Nanobody design against a PspA/IM30 family protein

The target was a PspA/IM30 family protein from Parabacteroides distasonis, possibly a single domain of it. The site examined was helical, spanning target residues 30 to 48 and 82 to 89. The binder was a 126-residue nanobody, numbered sequentially rather than by an antibody scheme. All structures and binding effects were computed, and none was measured.

Target sequence: MKKILSILRGKKQTERLSELRSQEIMRALDSALNNVEEQKVLADIRYHEEINNLGDDGVNYKSKINQLIEYKETIINADNTIQAINEIKKDLDSEVEDINP

Starting nanobody: QVQLQESGGGLVQAGGSLRLSCAASGSTYSLSAMGWYRQAPGKEREFVAGIFISGYASYADSVKGRFTISRDNAKNTVYLQMNSLKPEDTAVYYCAVGRARSITSGGYFVISEPYWGQGTQVTVSS

Each candidate carried several replacements in the binder and was compared with the reference, the highest-ranked design up to that point.

Candidate 1. Isoleucine 53 was changed to arginine and tyrosine 56 to threonine in CDR2, and glycine 107 to alanine in CDR3. The starting design had no reliable pose from which to read contacts. The result was a predicted gain, and this became the reference. Thr56 hydrogen-bonded to target Glu38 and packed on Leu42, Arg53 grazed target Asn34, and Ala107 rested against target Glu49. A compact hydroxyl donor plausibly suited the glutamate, although no replacement was tested alone.

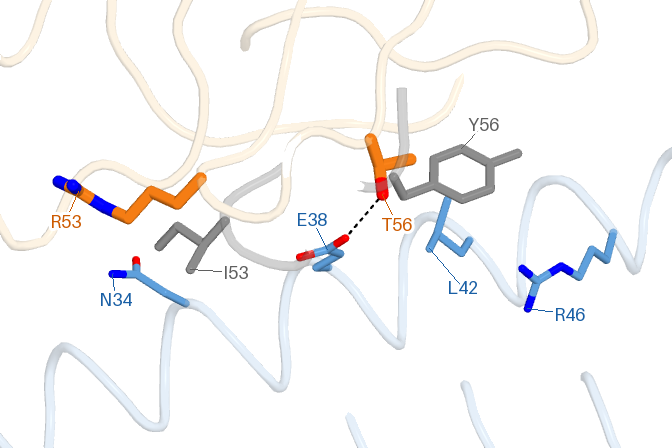
Tyrosine 56 to threonine and isoleucine 53 to arginine near target Asn34, Glu38, Leu42 and Arg46, with old side chains gray, new ones orange and target residues blue. Throughout, dashed lines are the polar contacts of just the one model drawn; the text follows the consensus of the predictions, so the two can differ.

Candidate 2. The replacements were tyrosine 29 to phenylalanine, serine 54 to leucine and serine 102 to glycine. In CDR1, Tyr29 had packed on target Arg27 and Asp30, with a backbone hydrogen bond to Asn34. Ser54 had hydrogen-bonded to target Glu38, and Ser102 to target Asp44. Predicted affinity was far lower, and the reference stood. No dependable pose remained. Three hydroxyls had been removed beside an acidic surface, but they need not have mattered equally.

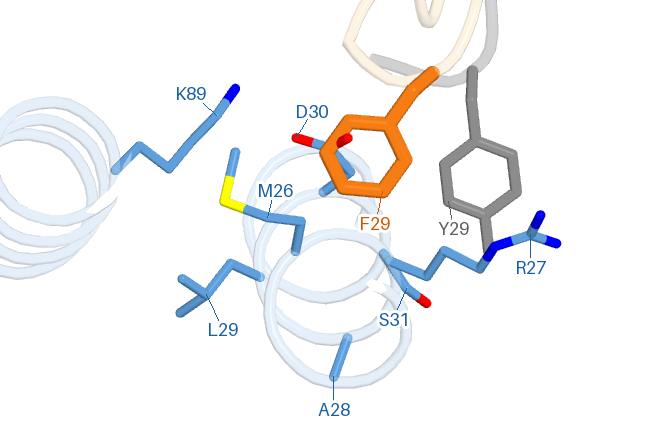
Tyrosine 29 to phenylalanine, overlaid on the earlier pose, near target Arg27, Asp30 and Ser31.

Candidate 3. Serine 30, which lay against target Asp30, became histidine, and serine 58, which had no stable contact, became leucine. This pair ranked higher and was carried forward. His30 brushed target Asp30 and Asn34, Leu58 just reached target Leu42 and Ile45, and Ala107 shifted from target Glu49 to His48. Leucine may have helped by covering exposed hydrophobic side chains.

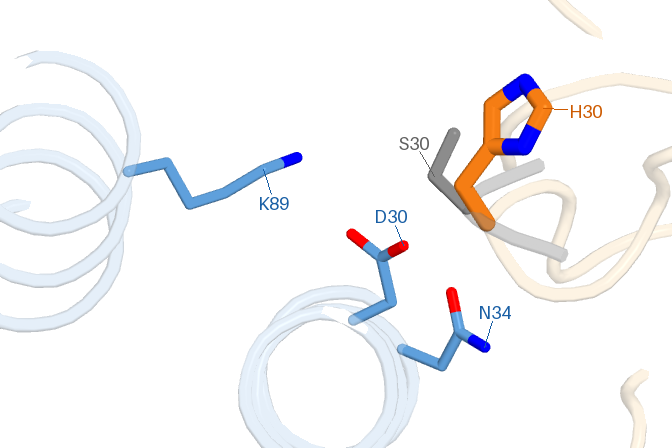
Serine 30 to histidine near target Asp30, Asn34 and Lys89.

Candidate 4. Tyrosine 29 was changed to serine and arginine 101 to threonine. The tyrosine had packed along target Arg27, Asp30 and Ser31, while the arginine only skimmed target Val41. The candidate outperformed the reference in silico and replaced it. Ser29 hydrogen-bonded to target Asp30 and kept the backbone bond to Asn34, and Thr101 remained marginal. A well-placed hydroxyl appeared more useful here than a broad ring.

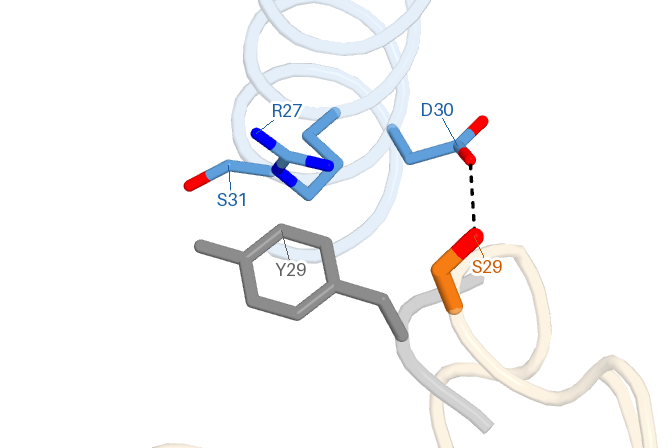
Tyrosine 29 to serine near target Arg27, Asp30 and Ser31.

Candidate 5. Arginine 53, by then packed on target Asn34, became methionine, and alanine 107, at the edge of target His48, became leucine. A large predicted loss followed, and both were discarded. Leu107 packed on target His48 and Glu49, and Arg99 on target Leu33. However, Met53 scarcely reached target Asn34, and Ser32 lost its hydrogen bond to target Glu37. The added packing apparently did not compensate for weaker polar contacts.

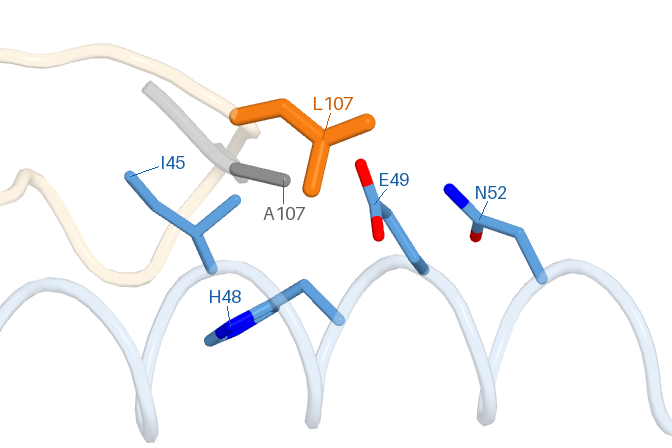
Alanine 107 to leucine near target Ile45, His48, Glu49 and Asn52.

Candidate 6. Histidine 30 was changed to threonine and threonine 104 to aspartate. His30 had lightly touched target Asp30, Asn34 and Lys89, and Thr104 had grazed target His48. The candidate ranked lower and was dropped. Thr30 no longer reached target Lys89, and Asp104 had no stable partner. Such faint contacts explained little.

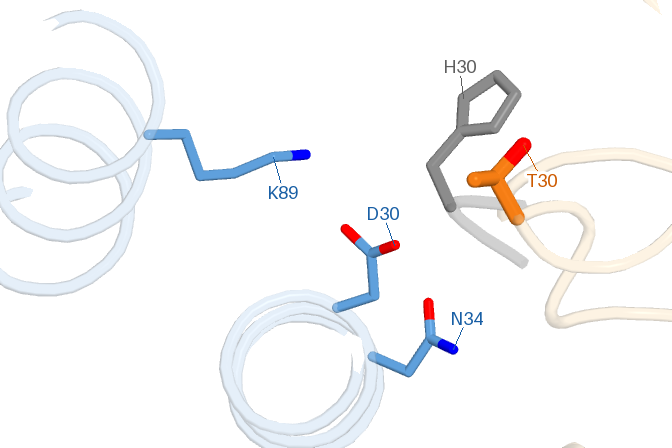
Histidine 30 to threonine near target Asp30, Asn34 and Lys89.

Candidate 7. Serine 32 became alanine and phenylalanine 52 became isoleucine. Ser32 had packed on target Asn34 and hydrogen-bonded to Glu37, and Phe52 had lain across target Glu38 and Val41. Predicted affinity fell sharply, leaving the reference in place. The complex could not be modelled reliably, perhaps because a hydrogen bond and a flat packing surface were removed together.

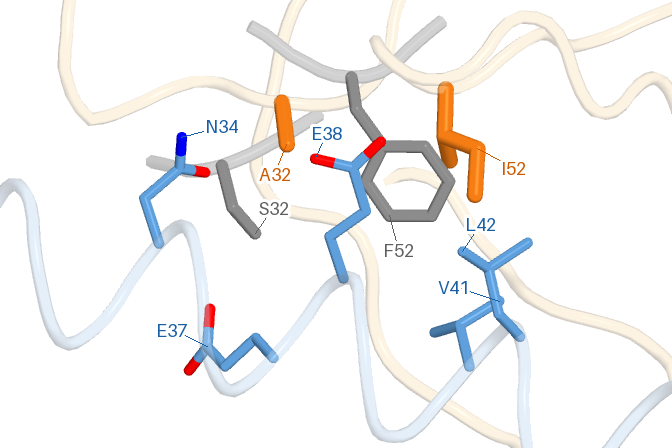
Phenylalanine 52 to isoleucine and serine 32 to alanine near target Asn34, Glu37, Glu38, Val41 and Leu42.

Candidate 8. The replacements were phenylalanine 52 to asparagine, at target Glu38 and Val41, and serine 102 to aspartate, at the hydrogen bond to target Asp44. This design underperformed badly in silico and was set aside. Its pose was uncertain. Asparagine would cover the valine poorly, and aspartate would face a like charge, so either could have been responsible.

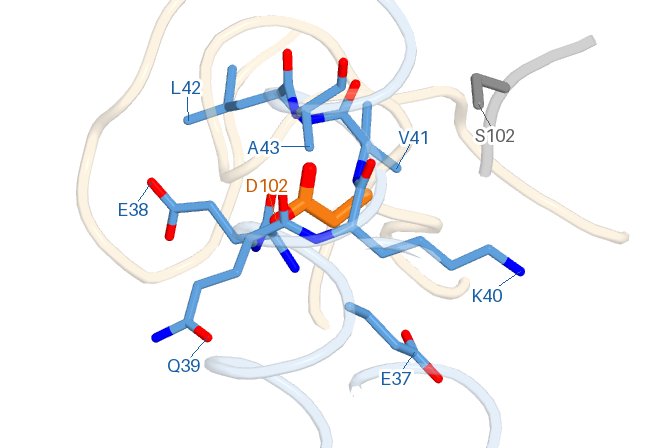
Serine 102 to aspartate, overlaid on the earlier pose, near target Lys40, Val41 and Leu42.

Candidate 9. Threonine 28 was changed to isoleucine, glycine 106 to arginine and tyrosine 108 to glutamine. Thr28 had no lasting contact, Gly106 brushed target His48, and Tyr108 brushed target Ile45. Predicted affinity was essentially unchanged, so the reference was retained. Ile28 and Arg106 found no steady partners, and Gln108 still grazed target Ile45, consistent with peripheral positions.

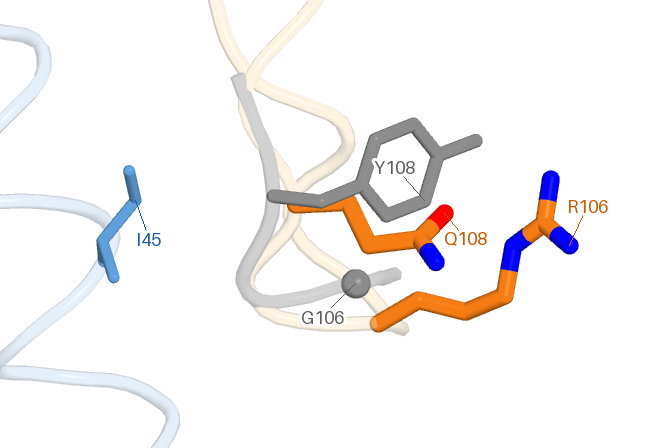
Glycine 106 to arginine and tyrosine 108 to glutamine near target Ile45.

Candidate 10. Threonine 101, just touching target Val41, became serine, and serine 102, bonded to target Asp44, became lysine. The outcome was a predicted loss, and neither was kept. Ser101 stayed marginal, while Lys102 skimmed target Lys40, Val41 and Asp44 without forming a salt bridge. The long cationic side chain may have fitted poorly beside the target's own lysine.

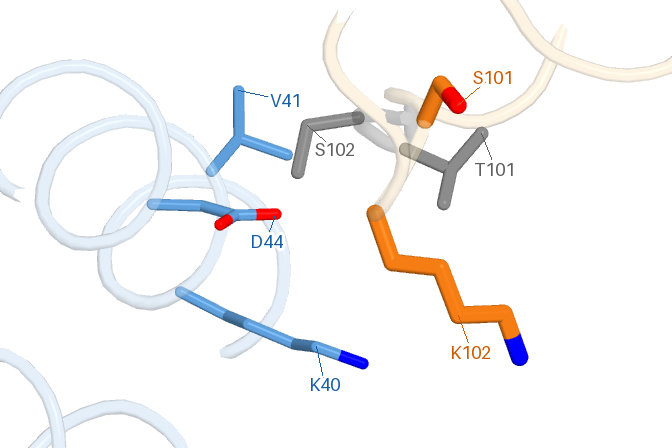
Serine 102 to lysine and threonine 101 to serine near target Lys40, Val41 and Asp44.

Candidate 11. Serine 29 was changed to leucine, threonine 56 to methionine, leucine 58 to tyrosine and glycine 106 to phenylalanine. Ser29 and Thr56 had hydrogen-bonded to target Asp30 and Glu38, respectively. Leu58 had packed on target Leu42, and Gly106 had bordered target His48. The candidate ranked far lower and was abandoned. It had no convincing pose, plausibly because bulky nonpolar groups displaced two hydroxyl donors.

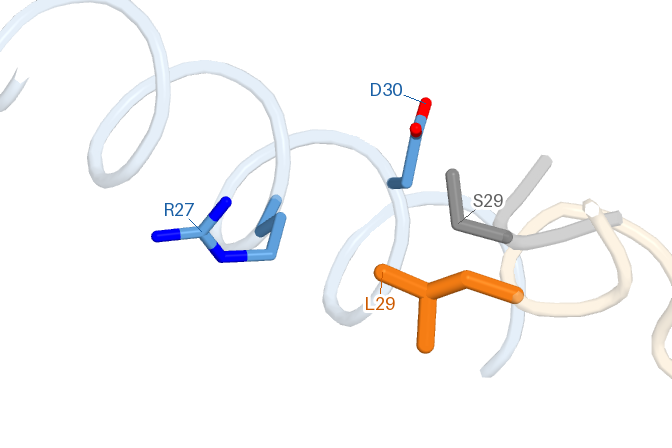
Serine 29 to leucine near target Arg27 and Asp30.

Candidate 12. The replacements, all in CDR3, were serine 102 to glycine, threonine 104 to aspartate, glycine 106 to arginine and isoleucine 111 to methionine. Ser102 had bonded to target Asp44, Thr104 and Gly106 had grazed target His48, and Ile111 had no steady contact. Predicted affinity was higher, making this the reference. Gly102 only brushed target Val41 and Asp44, and the other three held no stable contacts. New packing appeared elsewhere: Ser32 on target Glu37, Leu58 on target Ile45 and Ile103 on target Asp44. Glycine may have let the loop settle closer. Its tolerance here directed suspicion in candidate 2 toward positions 29 and 54.

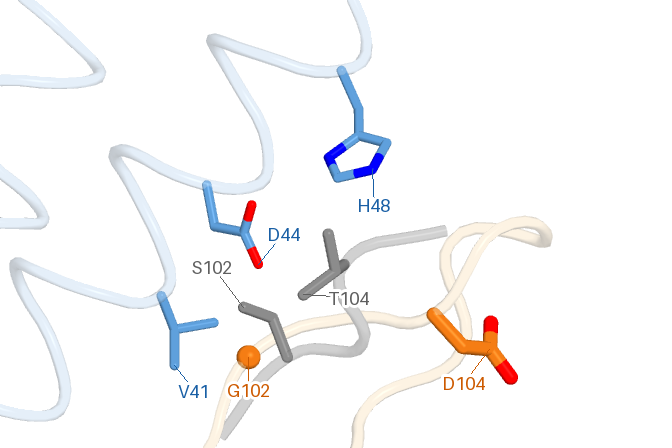
Serine 102 to glycine and threonine 104 to aspartate near target Val41, Asp44 and His48.

Candidate 13. Leucine 31 became glutamate and arginine 53 became glycine. Both had met target Asn34, the leucine faintly and the arginine by packing. The pair produced a large predicted loss and was not adopted. Glu31 hydrogen-bonded to target Ser31 and made a backbone bond to Asn34, while Phe52 and Thr56 gained packing on target Leu42. However, Gly53 lost contact, Ser29 lost both hydrogen bonds, and Ser32 ceased packing on target Asn34. The new contacts seemed to displace more valuable ones.

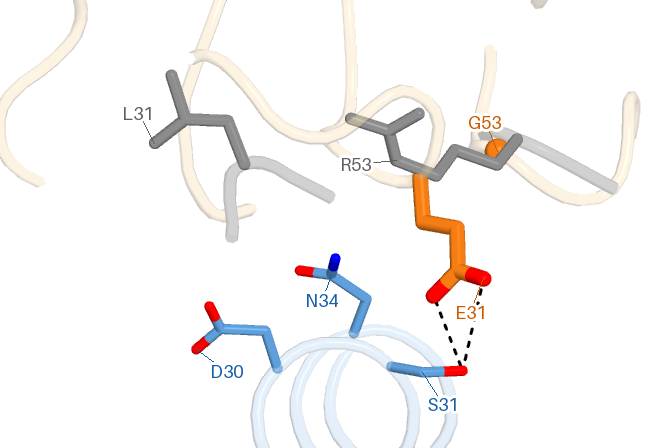
Leucine 31 to glutamate and arginine 53 to glycine, with the old binder overlaid on the new pose, near target Asp30, Ser31 and Asn34.

Candidate 14. Phenylalanine 52, packed on target Glu38 and Val41, was changed to methionine, and threonine 101, skimming target Lys40 and Val41, to asparagine. It underperformed in silico, and the reference held. Met52 kept the same partners, and Asn101 added a hydrogen bond to target Lys40, so the contacts did not explain the result. A rigid ring may have packed better than a flexible chain.

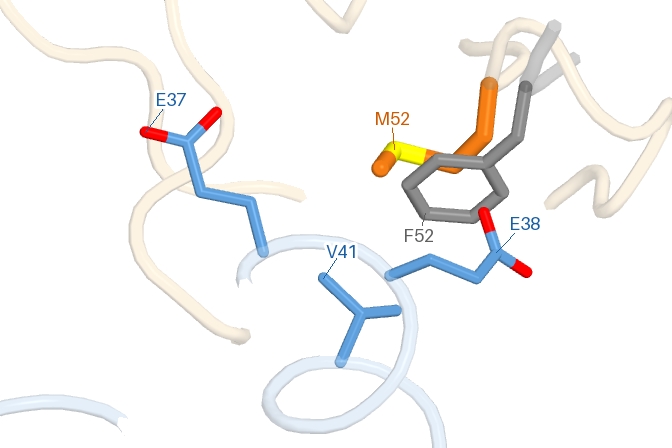
Phenylalanine 52 to methionine near target Glu37, Glu38 and Val41.

Candidate 15. Tyrosine 108 became glutamine and proline 114 became glutamate. Neither CDR3 residue had been in steady contact with the target. This design ranked higher and became the reference. The new residues made no stable contacts either, leaving the gain unexplained, although an effect on loop shape was possible.

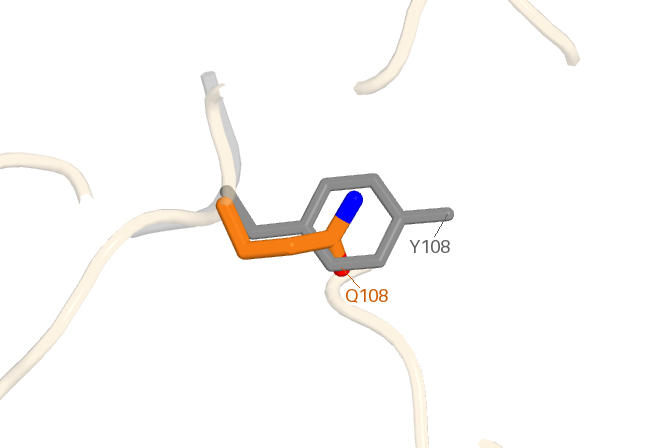
Tyrosine 108 to glutamine, with no target residue close enough to be drawn.

Candidate 16. The replacements were histidine 30 to serine, serine 32 to asparagine, leucine 58 to asparagine and glutamate 113 to aspartate. His30 had brushed target Asp30, Leu33, Asn34 and Lys89. Ser32 had packed on target Asn34 and Glu37, hydrogen-bonding to the latter. Leu58 had packed on target Ile45, and Glu113 had no stable partner. Predicted affinity was much lower, and all four were dropped. Asn32 kept the hydrogen bond but not the packing on target Glu37, while Ser30 and Asn58 made only faint contacts. Thr56 gained packing on target Leu42, and Ser105 a backbone bond to target His48. Meanwhile, Arg53 and Arg99 lost packing on target Asn34 and Glu37, respectively, and Ile103 lost its backbone bond to target Asp44, suggesting a generally looser fit.

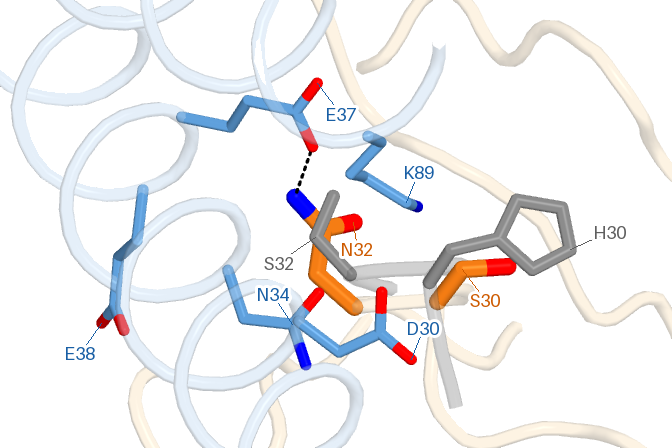
Serine 32 to asparagine and histidine 30 to serine near target Asp30, Asn34, Glu37, Glu38 and Lys89.

Candidate 17. Leucine 58, packed on target Ile45, became glutamine, and arginine 99, salt-bridged to target Glu37, became valine. The predicted loss was large, and the reference was kept. Both new residues merely grazed those partners, although Thr101 gained a backbone hydrogen bond to target Lys40. Losing a charge pair and a hydrophobic contact together was the likely cause.

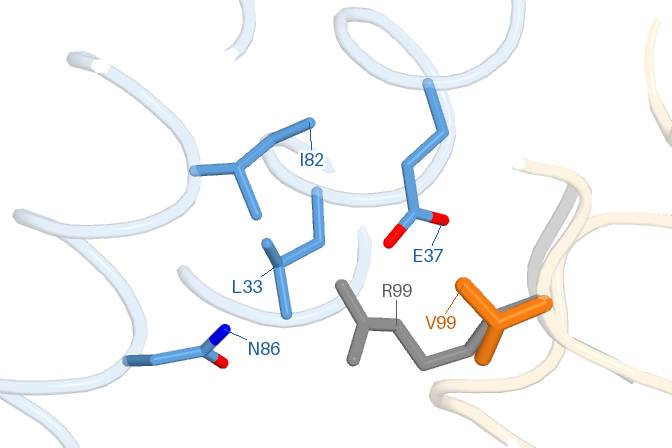
Arginine 99 to valine near target Leu33, Glu37, Ile82 and Asn86.

Candidate 18. Leucine 31, lightly touching target Asn34, was changed to methionine, and aspartate 104, without a steady contact, to glutamate. The candidate ranked lower and was not retained. Contacts at both positions were unchanged and offered no explanation.

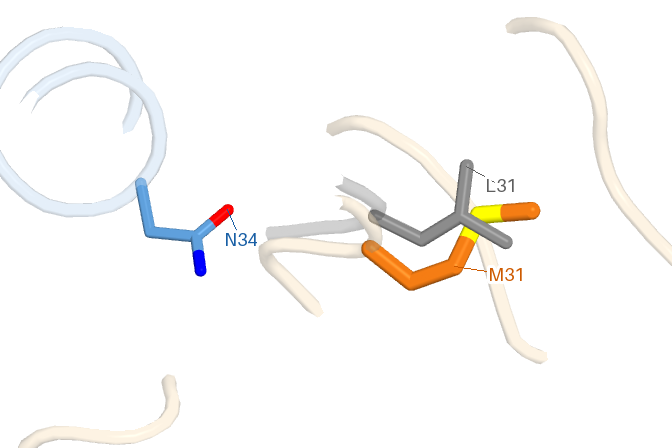
Leucine 31 to methionine near target Asn34.

The best design was candidate 15, which also carried the replacements from candidates 1, 3, 4 and 12. It ranked far above the start and had a confidently predicted interface.

Final sequence: QVQLQESGGGLVQAGGSLRLSCAASGSTSHLSAMGWYRQAPGKEREFVAGIFRSGTALYADSVKGRFTISRDNAKNTVYLQMNSLKPEDTAVYYCAVGRATGIDSRAQFVMSEEYWGQGTQVTVSS

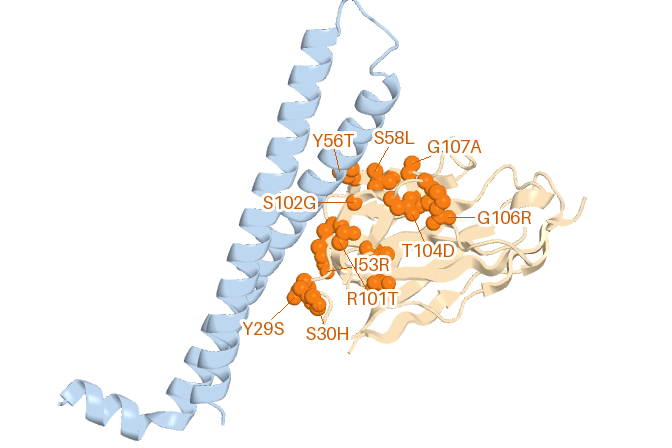
The final complex, with the target pale blue, the binder pale orange and side chains differing from the start as orange spheres.

The predictions favored a binder that matched the target helix's alternating acidic and hydrophobic patches, although grouped replacements left individual contributions uncertain. Small hydroxyl donors met the acids: Ser29 at target Asp30, Ser32 at Glu37, and Ser54 and Thr56 at Glu38. Arg99 supplied a salt bridge to target Glu37, while target Asn34 was held by Arg53, Ser32 and a backbone bond with Ser29. Nonpolar side chains covered the rest, with Phe52 and Phe109 on target Val41, Leu58 on Ile45, and Ile103 across Asp44, Ile45 and His48, including a backbone bond to Asp44. Glycine served at binder position 102, where candidates with either charge fared worse.

The predictions argued against nonpolar substitutes for the donors at binder positions 29, 32, 54 and 56, removal of either interface arginine, loss of the ring at 52, and polar residues at 58. Extra contacts at the margins were not favored when they came at the expense of this central network.